The target is shikimate kinase from Hymenobacter.

Target sequence: MVNETRVYLIGMPGAGKTTLGRALATCLEMPFRDLDEEIVAQEKRSIPDIFAAEGQDYFREVEAAVLRIVAANQPRMVLATGGGTPCFHQNMDFLLATGTPLYLAVSVPELVQRLRLSLSRRPLLTDIPDEKALTAHISETLALRQQFYDRAPLRCEGTCTVEAMWRLLHMYYTTC

Starting minibinder sequence: MKQMTVEEFIKYAMKPEYKDKFKELLREYEKLFKDEEDYGGDEIFEIILLIMSLKTEEFVKKLN

The predicted pose of the binder on its target:
Amino acid sequence: MVNETRVYLIGMPGAGKTTLGRALATCLEMPFRDLDEEIVAQEKRSIPDIFAAEGQDYFREVEAAVLRIVAANQPRMVLATGGGTPCFHQNMDFLLATGTPLYLAVSVPELVQRLRLSLSRRPLLTDIPDEKALTAHISETLALRQQFYDRAPLRCEGTCTVEAMWRLLHMYYTTC
Amino acid sequence: MKQMTVEEFIKYAMKPEYKDKFKELLREYEKLFKDEEDYGGDEIFEIILLIMSLKTEEFVKKLN
């Protein structure tokens, strides 16, 4: 039942959509796809190049178009989406209509700690923003996006694991 | 210089006189994350823009 659908991972940057998505796809014996990689493949240029040449509105239009192309070509997959994907061009409506969004609901403190650790590993960044500045920005961004993420029928809170996601999906398809 | 929001920084950096340098900076900083496993490409891009906005004065100088 779950193997016959599309599972869409949504959530803030650093929630683990790519890493957990790949592992979940292996567990479900489904293809794994990453929407950002599909955008790059379609446009034949990197996301920064798309943005610098065309701007933010164009990027969101391409994102919406590529999302629909990927879904049309993959009747069963785990798809990792970008942090903003659900928020534009009625994409959340599309995700709900064509598969099962699963929200990786990582707390703001955890998102901040993950980001700070990632930044600390980059030697060219000699002065990373402090925890307070990152918390303020991540909280504000989440507040704008929360209404879209909250529409997901499934959410995995805290430290989400592949086992937790698998159980959520099986319960959902057994009771629906 | 006043710290810009991410949106304000993008508008500033996308002006024709800065756009080519902005593209170069984005590519340079994206390479720092090429081995990153916890964030996808769009997410790394969001992070870079956040850093630039939080360090507005430094990056405005780099654009000029």

Every structure here is modelled, and every effect on binding is a computed judgment of that modelled interface, not a measurement.

## Trial 1

With the starting design as the template, what does I10Y do in the binder's first helix?

It comes out far ahead in the prediction and becomes the template. Ile10 only rests against target Phe51. Tyr10 keeps that contact and adds hydrogen bonds to the backbone of target Phe51 and Gln56. The gain probably reflects tyrosine's ability to offer both a nonpolar ring and a polar tip.

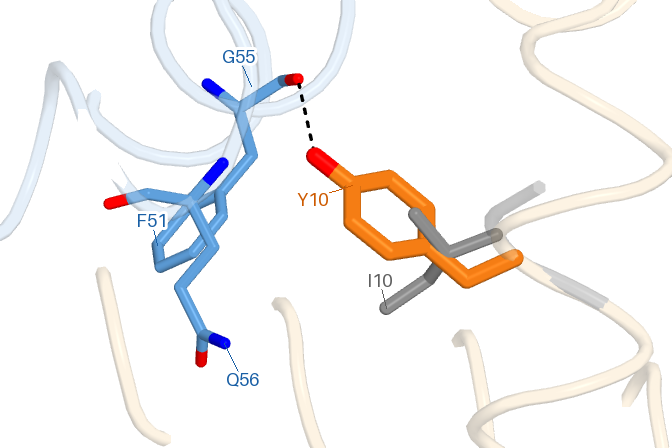
I10Y beside target Phe51 and Gln56, with the old side chain gray, the new one orange and target residues blue. The close-ups each come from a single predicted structure, whose polar contacts are dashed; the discussion ignores those that don't recur across predictions.

## Trial 2

How does R27N/E43D, in the second and third helices, compare with the template?

The pair comes out behind in the prediction and is dropped. Binder Asn27 loses arginine's salt bridge to target Asp49. Binder Asp43 still touches target Pro13 and the Gly83 backbone, but loses the bridge to Lys17. Either loss could matter, and this trial cannot separate them.

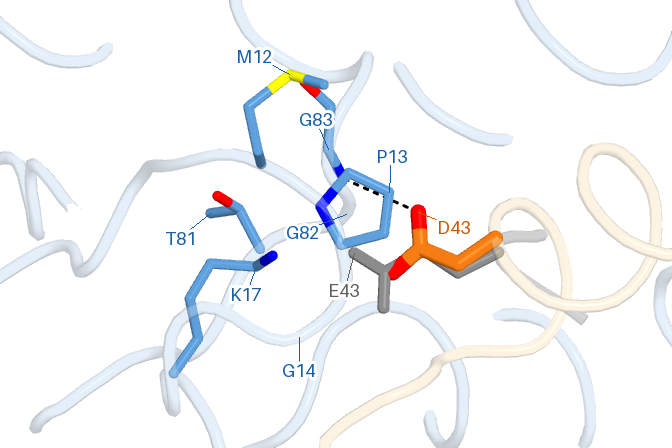
E43D near target Pro13, Lys17 and Gly83.

## Trial 3

Does V6L, in the first helix, make a difference?

It comes out about level in the prediction, so Val6 stays. Both side chains merely graze target His137, which suggests that the extra carbon has little to work with.

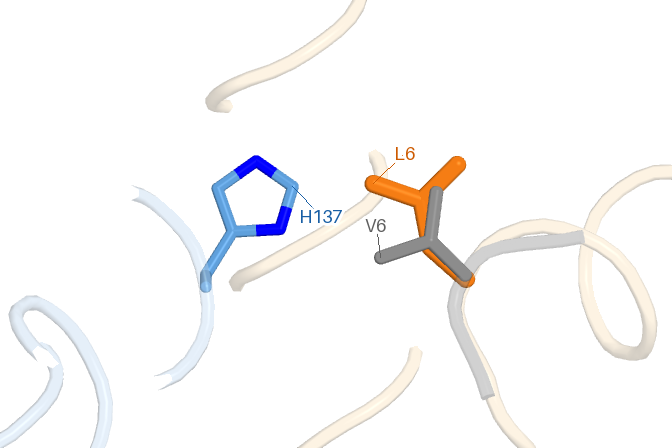
V6L with target His137.

## Trial 4

What follows from E43V in the third helix?

The design lands far behind in the prediction, and the template keeps Glu43. Valine still touches target Pro13, but its nonpolar side chain can form neither the salt bridge to Lys17 nor the hydrogen bond to the Gly83 backbone. This site appears to need an acidic group as well as packing.

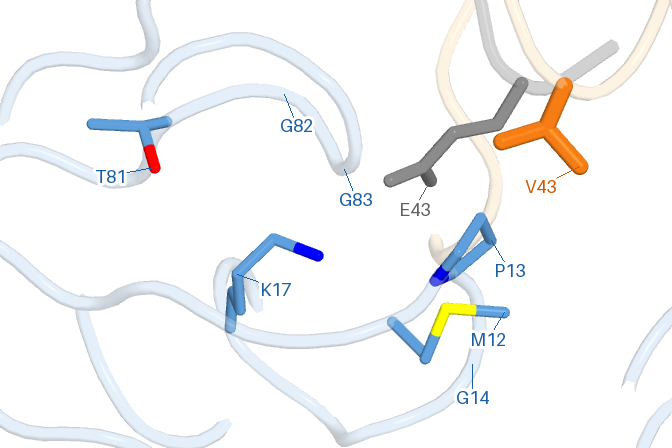
E43V among target Pro13, Lys17 and Gly83.

## Trial 5

D42E lengthens an acidic side chain in the third helix by one carbon. What is the result?

It comes out ahead in the prediction and joins the template. Like Asp42, binder Glu42 touches target Phe59 and bonds through its backbone to Asp36. It adds a salt bridge to target Arg60, contact with Gly82 and hydrogen bonds to the Gly83 and Gly84 backbone. The longer reach likely explains the gain, even though the target's negative Asp36 and Glu63 remain close.

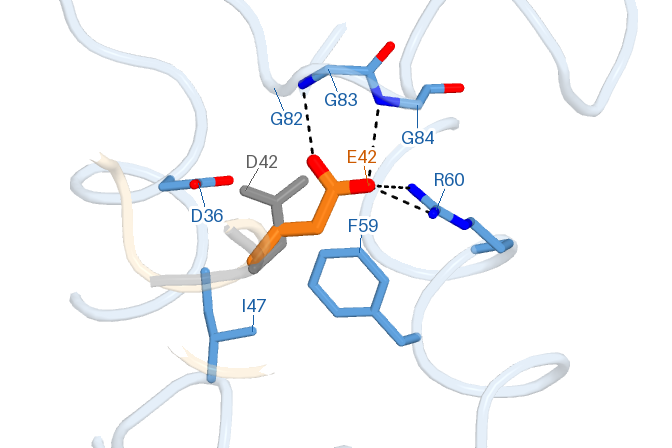
D42E with target Asp36, Phe59, Arg60 and Gly82 to Gly84.

## Trial 6

Where does M14E/E46D, in the first and third helices, leave the design?

It ends up behind in the prediction, and neither edit is kept. Binder Met14 lies against target Ala52, whereas Glu14 finds no lasting partner. Shortening binder Glu46 exchanges a salt bridge to target Arg145 for packing and a hydrogen bond with His137. The lost nonpolar contact and the lost charge pair are both plausible causes.

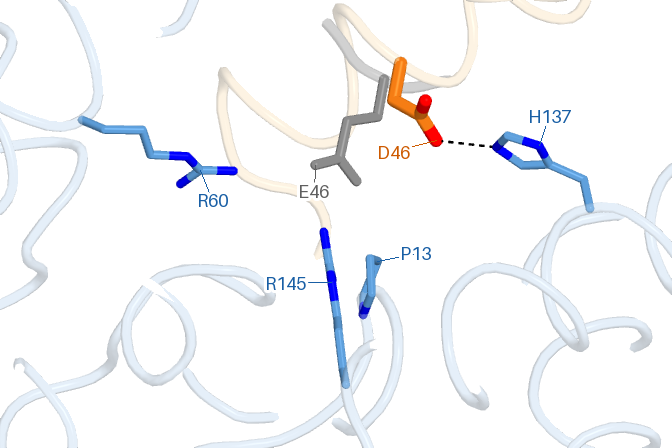
E46D with target His137 and Arg145.

## Trial 7

How does the third helix fare with the larger ring of F45W?

The prediction puts this edit behind, so Phe45 remains. Either ring contacts target Pro48 and Phe51, but with tryptophan present, binder Tyr10 no longer packs against Phe51. The added bulk may disturb that neighboring contact while gaining no new partner.

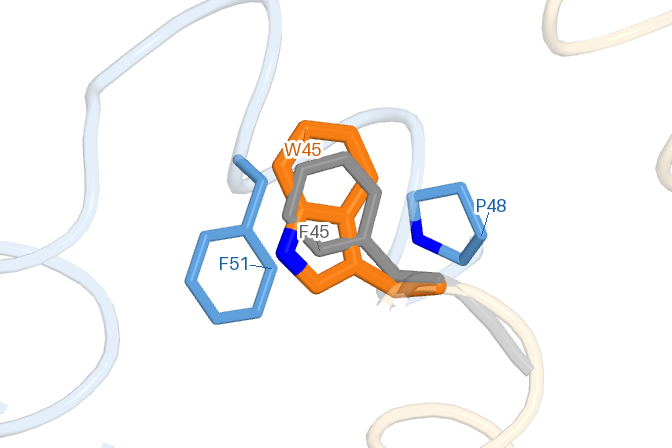
F45W beside target Pro48 and Phe51.

## Trial 8

What happens when E42L puts a nonpolar side chain near the start of the third helix?

It comes out far behind in the prediction and is discarded. Binder Leu42 settles against target Ile47, Phe51 and Phe59 and removes a negative charge near Asp36 and Glu63. However, it gives up the Arg60 salt bridge and the bonds to Gly83 and Gly84, which seem to be worth much more.

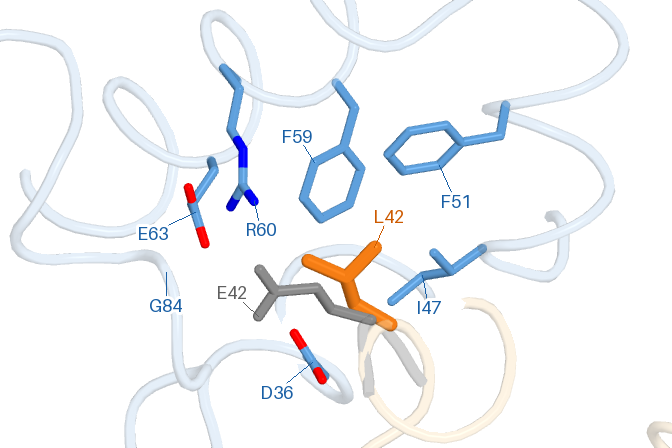
E42L with target Ile47, Phe51, Phe59 and Arg60.

## Trial 9

F22L/E42R trims a side chain in the second helix and reverses a charge in the third. How does it do?

It falls far behind in the prediction, leaving the template unchanged. Binder Leu22 loses phenylalanine's contact with target Ala52. Binder Arg42 touches target Phe51 and Phe59, but lacks glutamate's hydrogen bonds and brings a positive charge close to Arg60. Repulsion is a reasonable suspect, though the share due to each edit is unknown.

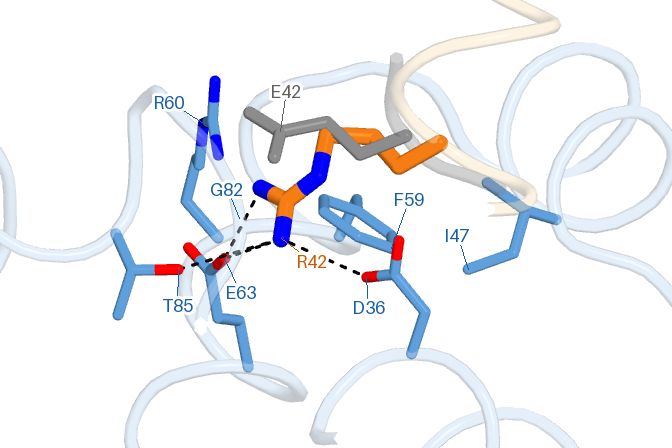
E42R near target Asp36, Phe59, Arg60 and Glu63.

## Trial 10

What about E42I, with its branch close to the backbone?

This variant comes out far behind in the prediction, and Glu42 stays. Binder Ile42 contacts target Asp36, Ile47, Phe51 and Phe59, but cannot make glutamate's bonds to Arg60 and the glycine loop. Binder Glu46 picks up a salt bridge to target Arg60, apparently without making up the loss.

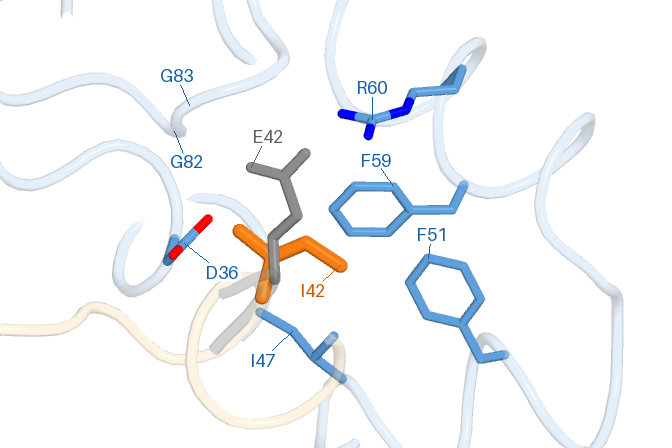
E42I among target Asp36, Ile47, Phe51, Phe59 and Arg60.

## Trial 11

G40H adds a side chain to the loop before the third helix. What is its effect?

The design comes out behind in the prediction, so Gly40 is retained. Glycine only brushes target Asp36, while His40 packs against Asp36 and Thr18 and hydrogen bonds to the latter. These added contacts do not explain the result. Binder Glu42 does lose its bond to target Gly83, so glycine's flexibility may help position the helix that follows.

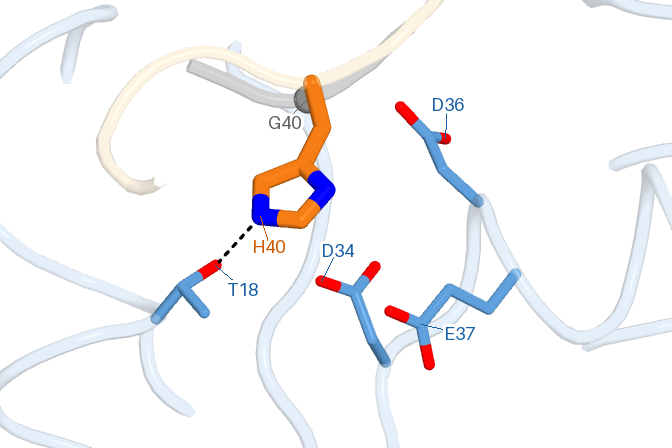
G40H with target Thr18 and Asp36.

## Trial 12

How does E30T/E42Y, in the second and third helices, measure up?

It trails the template in the prediction and is set aside. Binder Thr30 still touches target Pro48 and removes a like charge near Asp49, but loses the hydrogen bond to Ser46. Binder Tyr42 lies against target Ile47, Phe51 and Phe59 and hydrogen bonds to Arg60, with no salt bridge or bonds to the glycine loop. That remaining link to Arg60 might explain a smaller setback than with leucine or isoleucine, but the paired edit clouds the comparison.

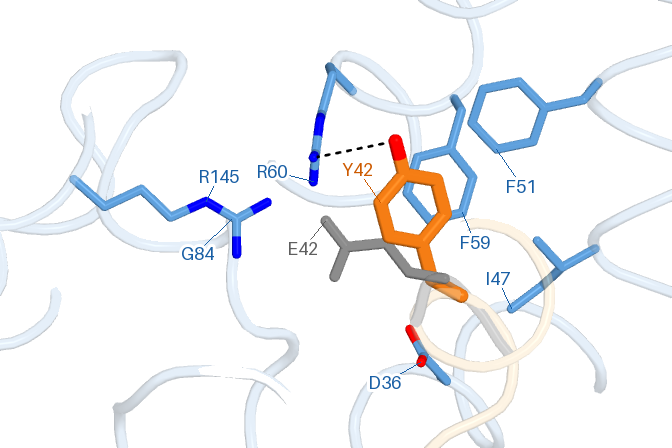
E42Y with target Ile47, Phe51, Phe59 and Arg60.

## Trial 13

What does M14Q/E43D do in the first and third helices?

In the prediction it comes out behind, and neither edit carries forward. Binder Gln14 trades methionine's contact with target Ala52 for a hydrogen bond to the Phe51 backbone. Binder Asp43 keeps the bridge to target Lys17 this time, but both it and binder Glu42 lose their bonds to Gly83. Aspartate may be too short to serve both partners, although it is never tested alone.

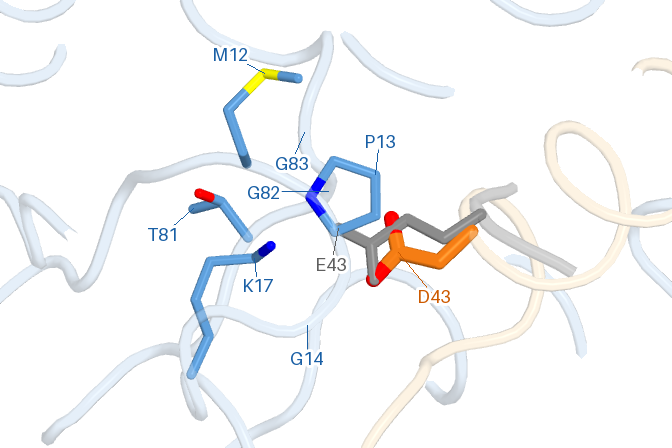
E43D beside target Pro13, Lys17 and Gly83.

## Trial 14

What does R27N do by itself in the second helix?

It finishes roughly even in the prediction, and the template keeps Arg27. The salt bridge and packing with target Asp49 dwindle to a faint touch, so that bridge appears dispensable. This points toward E43D as the cost in trial 2, although the template has changed since then.

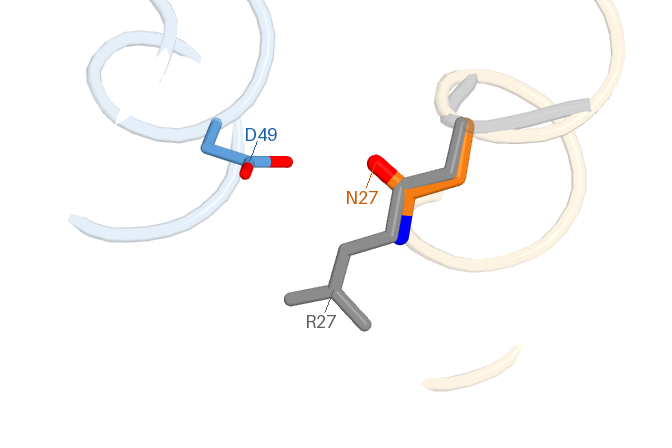
R27N with target Asp49.

## Trial 15

How does the design respond to the large aromatic side chain of E42W?

It comes out far behind in the prediction, so the edit is dropped. Binder Trp42 spreads across target Ile47, Phe51, Gln56, Phe59 and Arg60 without glutamate's salt bridge or bonds to the glycine loop. As with leucine and isoleucine here, binder Lys19 and Phe22 also lose their contacts with target Ala53 and Ala52, respectively. Broad packing seems a poor substitute for a well-placed carboxylate.

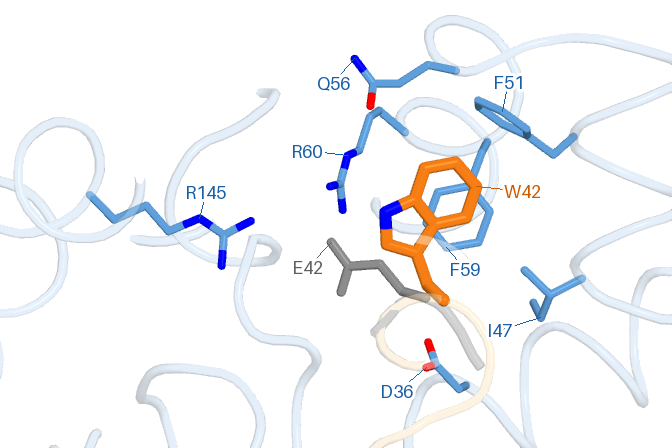
E42W among target Ile47, Phe51, Gln56, Phe59 and Arg60.

## Trial 16

What comes of F33I at the end of the second helix?

The edit comes out behind in the prediction and is not kept. Binder Phe33 touches target Leu119, Arg122 and Leu125, while Ile33 reaches only Leu125. Neighboring binder Leu32 also loses its backbone hydrogen bond to Arg122. The flat ring probably spans this patch in a way that a shorter, branched side chain cannot.

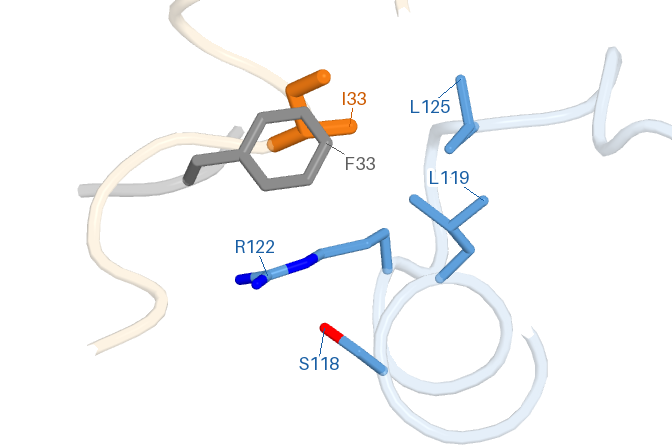
F33I with target Leu119, Arg122 and Leu125.

## Trial 17

K23R/L26V alters two residues a turn apart in the second helix. How does it compare?

The pair comes out ahead in the prediction and becomes the template. Binder Arg23 keeps lysine's contacts with target Ala52 and Ala53 and adds a salt bridge to Asp49, despite approaching the positive Arg45. Binder Val26 sits against target Pro48 and Ala52, which Leu26 only skims. Charge pairing and a closer fit may both help, but neither edit is tested separately.

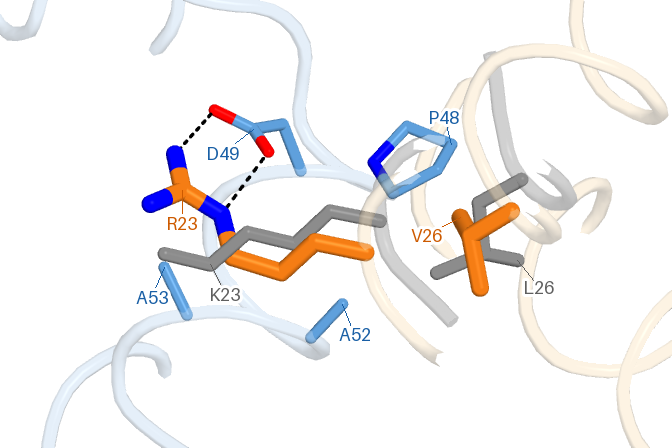
K23R/L26V with target Pro48, Asp49, Ala52 and Ala53.

## The resulting design

The best design overall carries I10Y/K23R/L26V/D42E and comes out far ahead of the start in the prediction, with a confidently modelled interface.

Final sequence: MKQMTVEEFYKYAMKPEYKDKFRELVREYEKLFKDEEDYGGEEIFEIILLIMSLKTEEFVKKLN

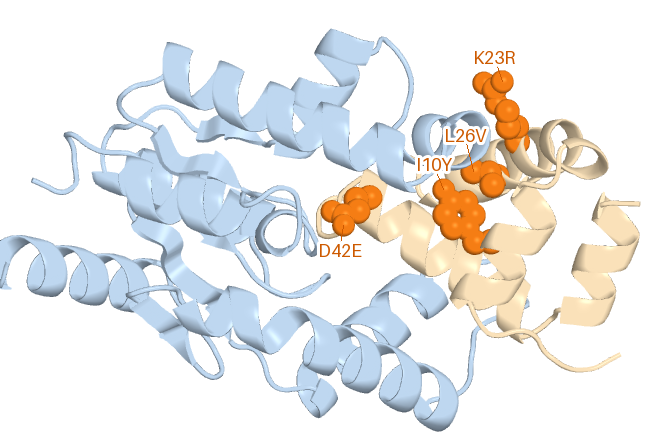
The whole final complex, with the target pale blue, the binder pale orange and side chains that differ from the start as orange spheres.

## What this target wants

The predictions favor glutamate at binder positions 42 and 43. Glu42 reaches target Arg60 and the backbone of Gly83 and Gly84, while Glu43 pairs with target Lys17 and bonds to Gly83. Nonpolar replacements at either position carry a large predicted cost, and even aspartate falls short of glutamate at 42.

Around target Pro48, Phe51 and Ala52, the predictions favor fitted packing supported by polar bonds: tyrosine at binder position 10, phenylalanine over tryptophan at 45, and Arg23 together with Val26. Elsewhere on the binder, they prefer phenylalanine to isoleucine at 33 and glycine to histidine at 40.

Binder Met14, Phe22, Glu30 and Glu46 are reasonable to keep, though the evidence comes only from paired edits, while positions 6 and 27 tolerate the replacements tried. Above all, the predictions argue against giving up the charge pairs and hydrogen bonds of Glu42 and Glu43 for nonpolar contact.